Shaping a minibinder against a Desulfovibrionales response regulator

A tyrosine lies on a strand of the target, a response regulator from Desulfovibrionales, beside a helix rich in methionine. The starting design, a minibinder of 92 residues, covered this site with two helices. Nothing here was measured in an experiment: all structures and binding effects are computed predictions.

Target sequence: MAEDRILLIDDEAHFVAATAKRLRRRGFSVLEANNGPDGLRFLERETVDAVVLDVGMPDMDGIQVLRELKMRFPQVQVLMLTGHGNMEVAISGMAMGAFDYLMKPVELEVLVGKIREACARRKKAEEGSGME

Starting binder sequence: MNLKFNTKEQLELILNIARGLARAEEVKGRPFTAKEIVEITKKIYKDNGDNLILPYGNPDDVKYAVDLAIFVFKDFGVTPSELVEYLEKLRQ

Co-folded model of the target and the binder:
Amino acid sequence: MAEDRILLIDDEAHFVAATAKRLRRRGFSVLEANNGPDGLRFLERETVDAVVLDVGMPDMDGIQVLRELKMRFPQVQVLMLTGHGNMEVAISGMAMGAFDYLMKPVELEVLVGKIREACARRKKAEEGSGME
Amino acid sequence: MNLKFNTKEQLELILNIARGLARAEEVKGRPFTAKEIVEITKKIYKDNGDNLILPYGNPDDVKYAVDLAIFVFKDFGVTPSELVEYLEKLRQ
Repeated sequence: MAEDRILLIDDEAHFVAATAKRLRRRGFSVLEANNGPDGLRFLERETVDAVVLDVGMPDMDGIQVLRELKMRFPQVQVLMLTGHGNMEVAISGMAMGAFDYLMKPVELEVLVGKIREACARRKKAEEGSGME
Repeated sequence: MNLKFNTKEQLELILNIARGLARAEEVKGRPFTAKEIVEITKKIYKDNGDNLILPYGNPDDVKYAVDLAIFVFKDFGVTPSELVEYLEKLRQ
């Protein structure tokens, strides 16, 4: 029985730590990164089912991080978190292959539900590719 | 409607643009007009064209796909959700 493995990428360290703790209580295995490069380094060494990526960070180009994720780890599903007024950024991220997006602030149960959908999408793709 | 793509990546780009627009209609709680869809699609390309090139091919392939999406939204009046359904079937 494998835990779903989640990577959080967000430069707001308090938010990441609190969210990771809450997700772990819901049964997820959670990796924490406070910048894009650290998140990408985790993916080089760890299997991850879904990434929760804050694309509204002022000091980090979240869209560039998303692009790197989809190019280098195409099976990993990316769920974007975005601030209000960033609908065009969200659509741009979807154009680049993100799984979905949520507007901050997000309720935990909504976030958990979307994370589970993303993980299920990844597992369905694996079943289709090799289980004959 | 009988869309032709030069590459699989062109289909994927149009599909993902349509998915993004459809999701935004859900969040907004109201559909976009065809004019708004065209304007948003043009702005996405204008603002992010460089970020679309590497995943989906070269500048000409990306421009073709974006122009085709605009054509479909403008001239056929297809909603983003309808285009998603069509392209998903075509992808199979």

The binder's first helix ran past target A95 and I91 to the strand carrying D100 and Y101. Its second helix met target E88, I91, S92, A95 and M96 and reached across to Q64 and R67. Every edit was made in the binder, and each trial was compared with the parent sequence, meaning the best design up to that point.

Trial 1 combined L21V in the first helix with F32V in the following loop, and it ranked lower. V21 still touched target I91, but V32 lost the phenylalanine's contact with target M87, and binder A24 came away from target I91. The smaller side chains probably covered this nonpolar patch less well, despite new contacts elsewhere on the first helix. Neither edit was kept.

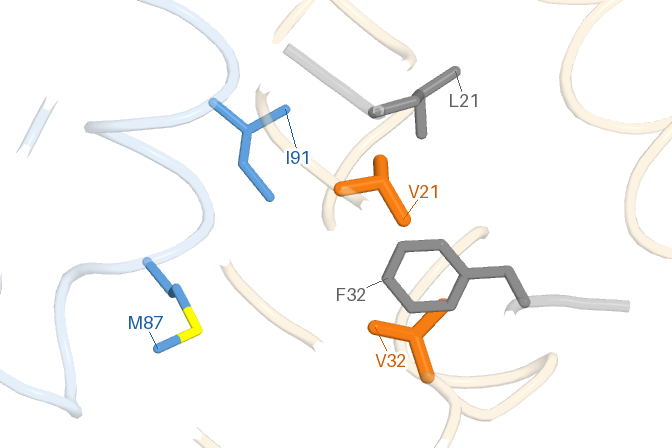
L21V and F32V beside target M87 and I91, with old side chains in gray, new ones in orange and target residues in blue. Here and below, any dashes link polar atoms that lie close in one sampled model; the text counts only contacts that most of the models share.

With N16Y in the first helix and I44V in the second, trial 2 had a far lower predicted affinity. In the parent, N16 rested against target A95 and I44 against target I91. The variant could not be placed reliably, so its contacts were unknown. Crowding by the large tyrosine was one possible cause, but the edits were not separated, and both were dropped.

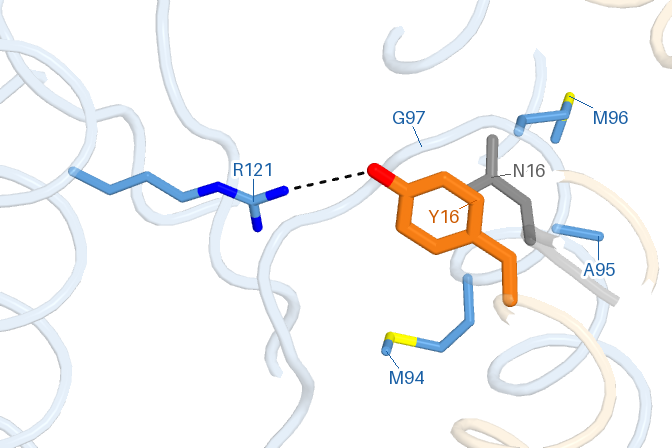
N16Y near target M94, A95, M96, G97 and R121.

In trial 3, N48I in the second helix left the ranking about the same. The asparagine's hydrogen bond to target S92 gave way to isoleucine contacts with target S92 and M96. The added nonpolar contact may have roughly repaid the lost bond. The starting design remained the parent sequence.

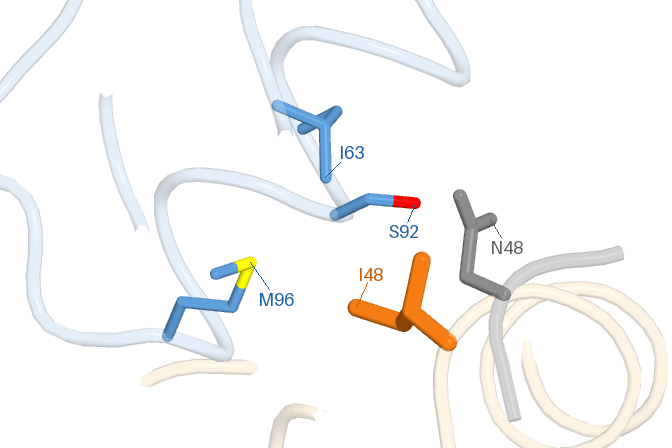
N48I with target I63, S92 and M96.

G20R, the first-helix edit of trial 4, was predicted to be very harmful. The glycine had only grazed target I91 and M94, and the arginine variant had no dependable bound arrangement. Because glycine lacks a side chain, it lets a helix approach another surface closely, and there was probably no room here for arginine. G20 was retained.

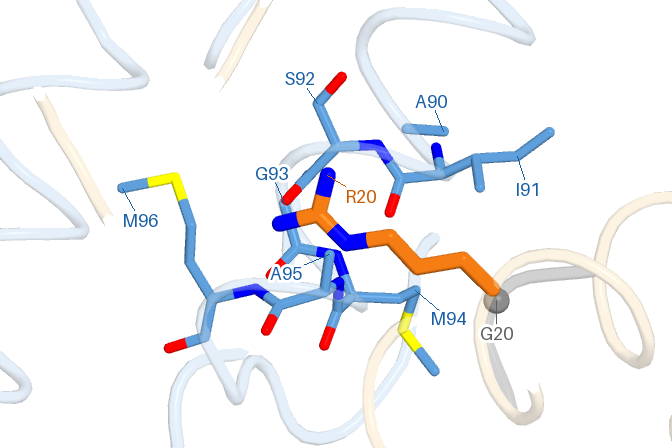
G20R, laid onto the parent's pose, against target residues A90 through M96.

Trial 5 paired I44V with N48F in the second helix and ranked higher. V44 kept the contact with target I91 and added S92. F48 gave up the hydrogen bond to target S92 and lay against target I63, V89 and S92, spanning two helices. An aromatic ring can cover nonpolar surface beyond an asparagine's reach, a plausible source of the gain, although neither edit was tested alone. Both entered the parent sequence.

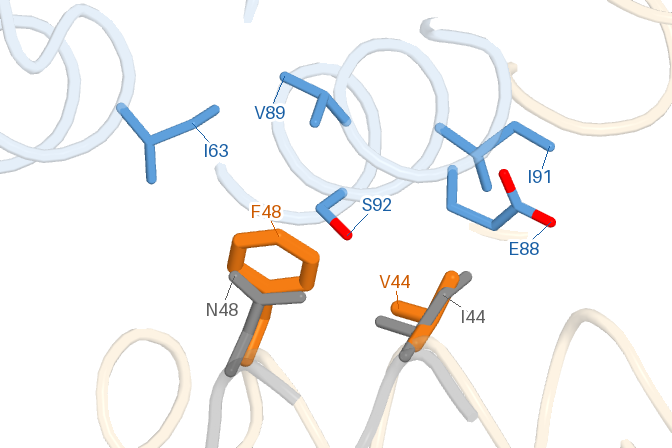
N48F and I44V among target I63, E88, V89, I91 and S92.

Predicted affinity was lower in trial 6, after R19D in the first helix. The arginine had leaned on target M94 and hydrogen-bonded to the backbone of target F99, while sitting near the like charge of target R121. Aspartate removed that repulsion but scarcely reached M94. A short acidic side chain seemed to suit the position less well than a long basic one, and R19 stayed.

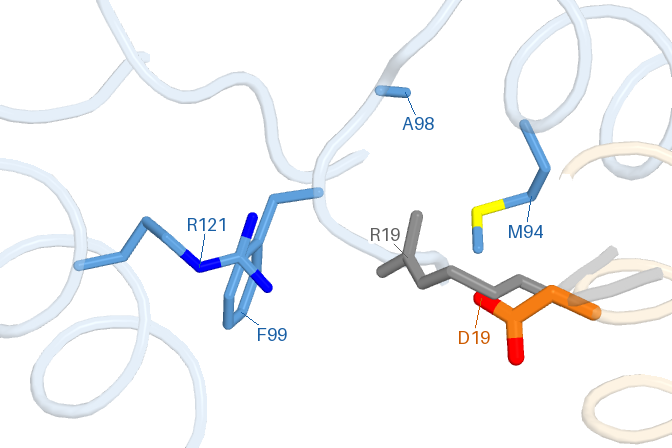
R19D near target M94, A98, F99 and R121.

L54A in the second helix was predicted to be helpful in trial 7. The leucine had touched target M71, whereas the alanine touched both R67 and M71, and binder P55 gained a contact with target M96. Trimming the side chain may have let this part of the helix settle closer to the target. A54 was carried forward.

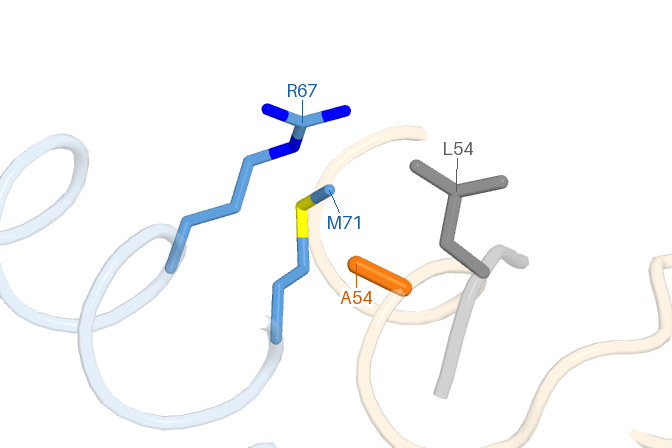
L54A beside target R67 and M71.

Trial 8 introduced R23I in the first helix and F48V in the second, and the variant ranked lower. I23 still touched target Y101 but lost the arginine's salt bridge to target D100 and its hydrogen bond to the Y101 backbone. V48 met target S92 and M96 but fell short of I63, E88 and V89, which the ring had reached. Either loss could have explained the decline, and the parent was unchanged.

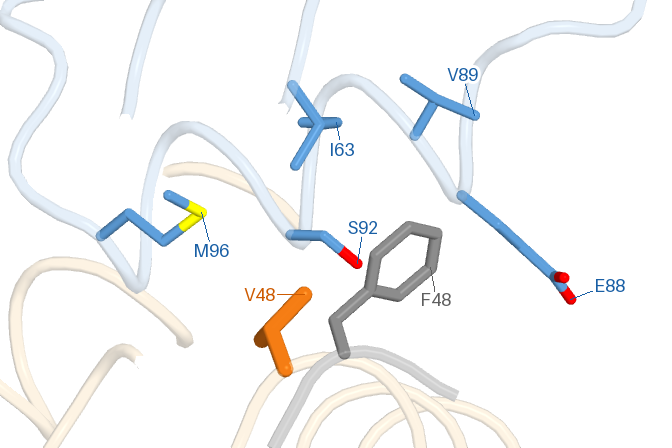
F48V with target I63, E88, V89, S92 and M96.

N16H and V44A together ranked far lower in trial 9 and were discarded. In the parent, N16 met target A95, and V44 met target I91 and S92, but the variant gave no trustworthy model of the complex. As in trial 2, a ring at position 16 may have been too bulky. Alanine at 44 may also have left a gap.

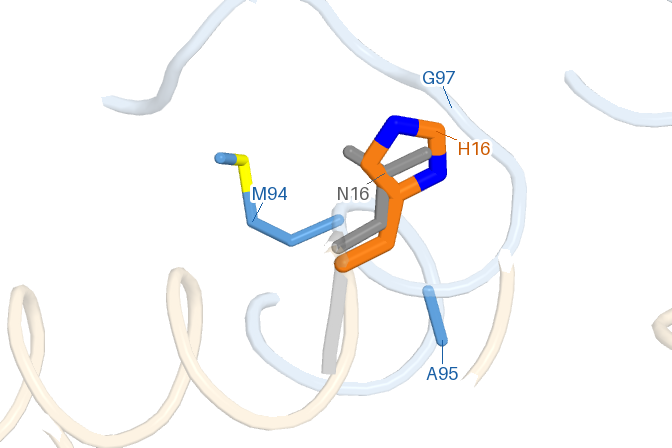
N16H near target M94, A95 and G97.

Trial 10 made F32L in the loop and Y56L in the second helix, and predicted affinity was much lower. F32 had covered target M87, while Y56 had lain against target A95 and hydrogen-bonded to its backbone. The variant's placement was too uncertain to show what replaced these contacts. Leucine has neither a flat ring nor a hydroxyl, so either edit could have mattered. Both aromatic residues stayed.

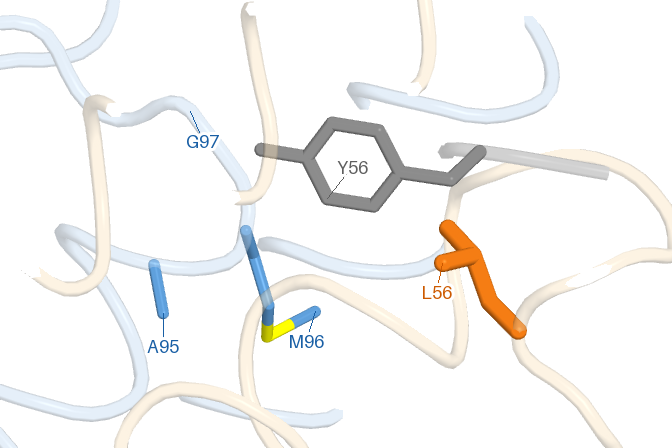
Y56L, laid onto the parent's pose, with target A95, M96 and G97.

The second-helix edits of trial 11, V44T and L52D, were predicted to be strongly harmful. V44 had sat against target I91 and S92, which threonine only brushed. L52 had covered target A95 and M96, whereas aspartate made just a glancing contact with target R67. Polar groups are costly to remove from water, and this largely nonpolar surface probably offered them little in return. The pair was not kept.

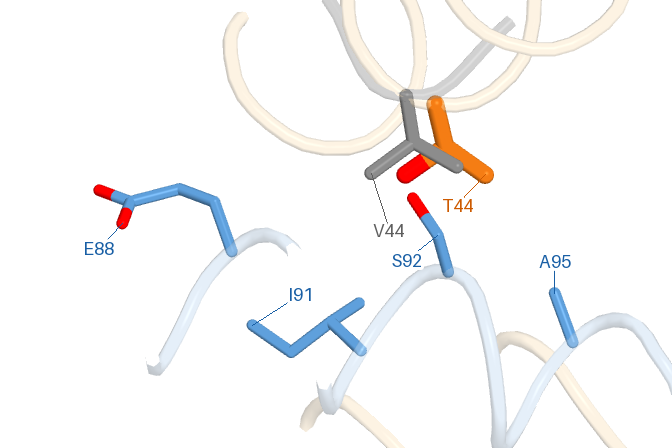
V44T beside target E88, I91, S92 and A95.

In trial 12, I37L in the second helix was predicted to be harmless. Neither side chain made a lasting contact with the target, although binder L21 picked up one with target I91. Little change was consistent with swapping similar residues away from the interface, and the parent kept I37.

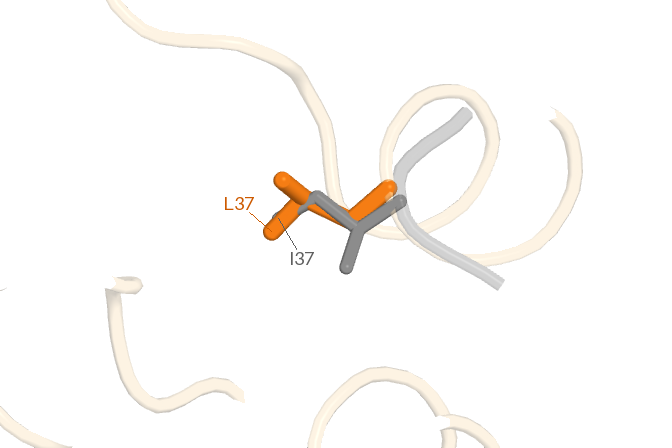
I37L, with no target residue close enough to be drawn.

Trial 13 brought I17L into the first helix and P55V into the second, and predicted affinity was higher. L17 rested against target A95, which the isoleucine had only skimmed. V55 kept the proline's contact with target M96 and added R67 and K70, whose long side chains offer nonpolar surface beneath their charged tips. Replacing proline also restores a backbone NH, which may have steadied the helix. The gain could not be assigned to either edit, and both joined the parent sequence.

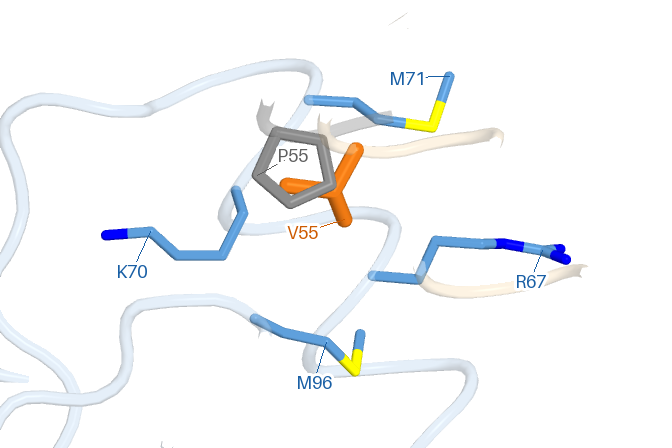
P55V with target R67, K70, M71 and M96.

V44I and L52M, both in the second helix, ranked about level with the parent in trial 14. Isoleucine widened the contact at position 44 from target S92 alone to E88, I91 and S92. Methionine made only light contact with target A95 and M96, which leucine had covered. The effects may have cancelled, or both may have been small. Neither edit was adopted.

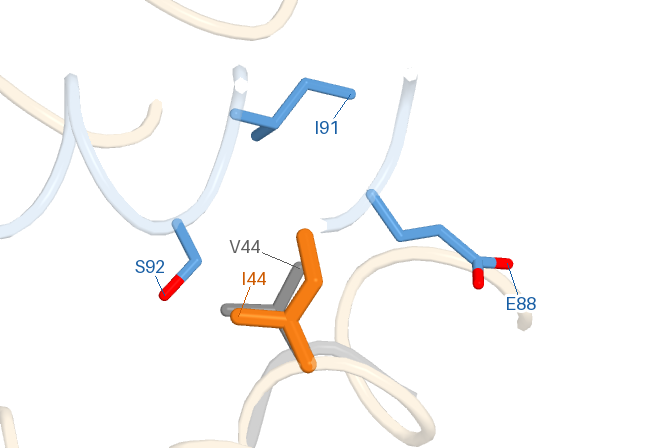
V44I beside target E88, I91 and S92.

Trial 15 combined R23W with V55T and ranked far lower. Tryptophan touched target A90, Y101 and M103 and preserved the hydrogen bond to the Y101 backbone, but the salt bridge to target D100 was gone. T55 still met target M96 but lost R67 and K70. The missing charge, the bulk of the ring and the added polarity at 55 could each have contributed, and the parent stood.

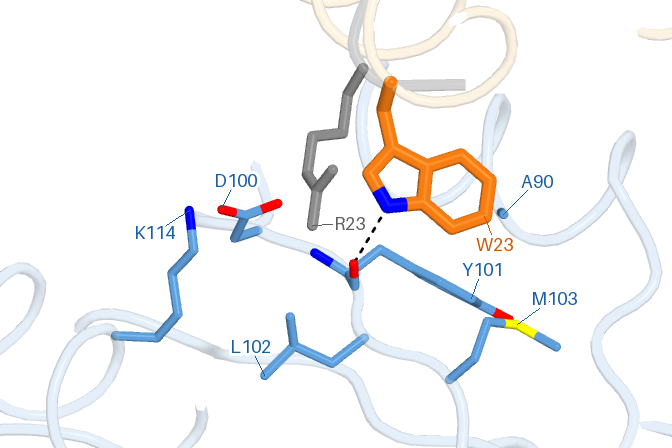
R23W among target A90, D100, Y101, L102, M103 and K114.

Predicted affinity was about unchanged in trial 16, with R19K in the first helix and K43R in the second. K19 lightly touched target M94 and no longer lay close to target R121. R43 kept the lysine's contact with target E88 and added a salt bridge to it. These seemingly favorable changes brought no net gain, perhaps because water screens charges at the rim of an interface. Neither was carried forward.

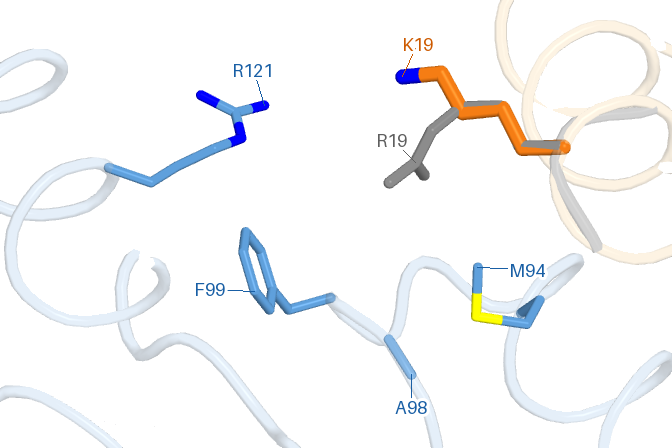
R19K near target M94, A98, F99 and R121.

The first-helix pair L21Q and R23K was predicted to be harmless in trial 17. Glutamine touched target I91, as leucine had. Lysine preserved the salt bridge to target D100 and the hydrogen bond to the backbone of target Y101. Set beside trials 8 and 15, this suggested that positive charge was the useful feature at 23, though each of these trials included a second edit. The parent sequence stayed the same.

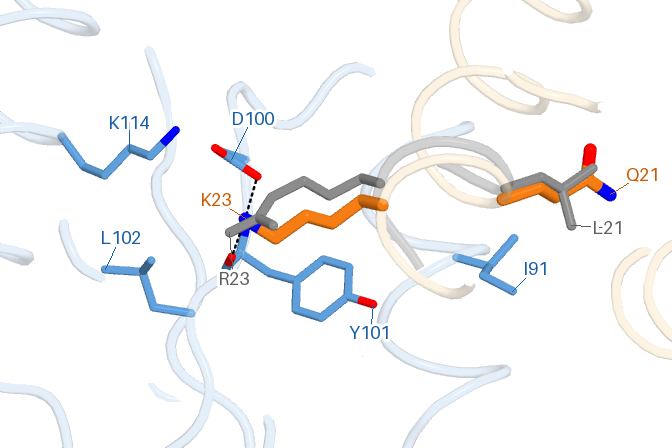
R23K and L21Q with target I91, D100, Y101, L102 and K114.

In trial 18, N51D in the second helix ranked about the same as the parent. Both side chains touched target I63, R67 and M96, but a hydrogen bond to target Q64 was replaced by a salt bridge to R67. One polar interaction apparently stood in for the other, and N51 was retained.

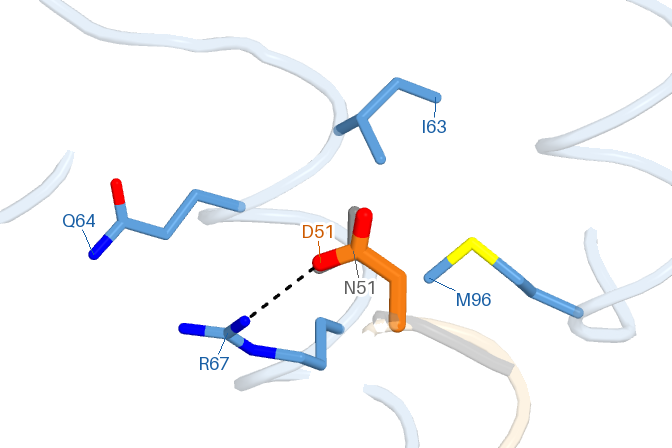
N51D beside target I63, Q64, R67 and M96.

Trial 19 tested R19K alone, and predicted affinity was essentially unchanged. This time the lysine, like the arginine, lay near the positive charge of target R121. The two basic residues appeared interchangeable here, and the edit was not taken up.

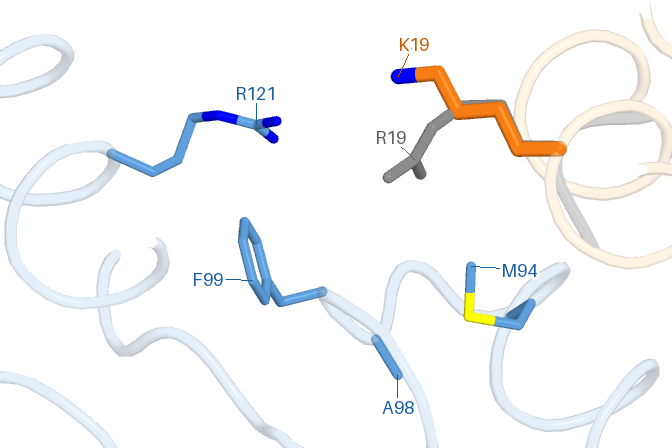
R19K as a single edit, with target M94, A98, F99 and R121.

The best design overall was the one from trial 13, carrying I17L, I44V, N48F, L54A and P55V. It ranked far higher than the start, and its interface was predicted with confidence.

Final binder sequence: MNLKFNTKEQLELILNLARGLARAEEVKGRPFTAKEIVEITKKVYKDFGDNLIAVYGNPDDVKYAVDLAIFVFKDFGVTPSELVEYLEKLRQ

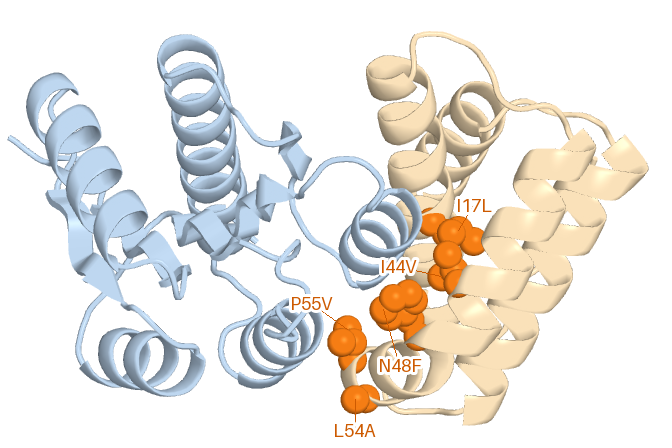
The whole final complex, with the target in pale blue, the binder in pale orange and side chains that differ from the start as orange spheres.

Against this target, the predictions favored broad nonpolar coverage of the helix running from M87 to M96 and of its neighbor bearing I63 and R67. On the binder's second helix, that meant phenylalanine at 48 reaching target I63, V89 and S92, valine or isoleucine at 44, and a nonpolar residue such as leucine at 52. A small alanine at 54 and a valine at 55 suited the surface around target R67. Binder L17 and Y56 lay against target A95, and binder F32 covered target M87. At the target's strand, the predictions favored arginine or lysine at binder position 23, pairing with D100 and hydrogen-bonding to the Y101 backbone. A long basic residue was also preferred at binder 19, while 51 accepted either asparagine or aspartate.

The clearest things to avoid in the binder were a large side chain in place of G20 and aspartate at 19, each predicted to be harmful as a single edit. Paired edits argued, with less certainty about each member, against rings at 16, polar residues at 44 and 52, loss of the positive charge at 23, and removal of the aromatic rings at 32, 48 and 56.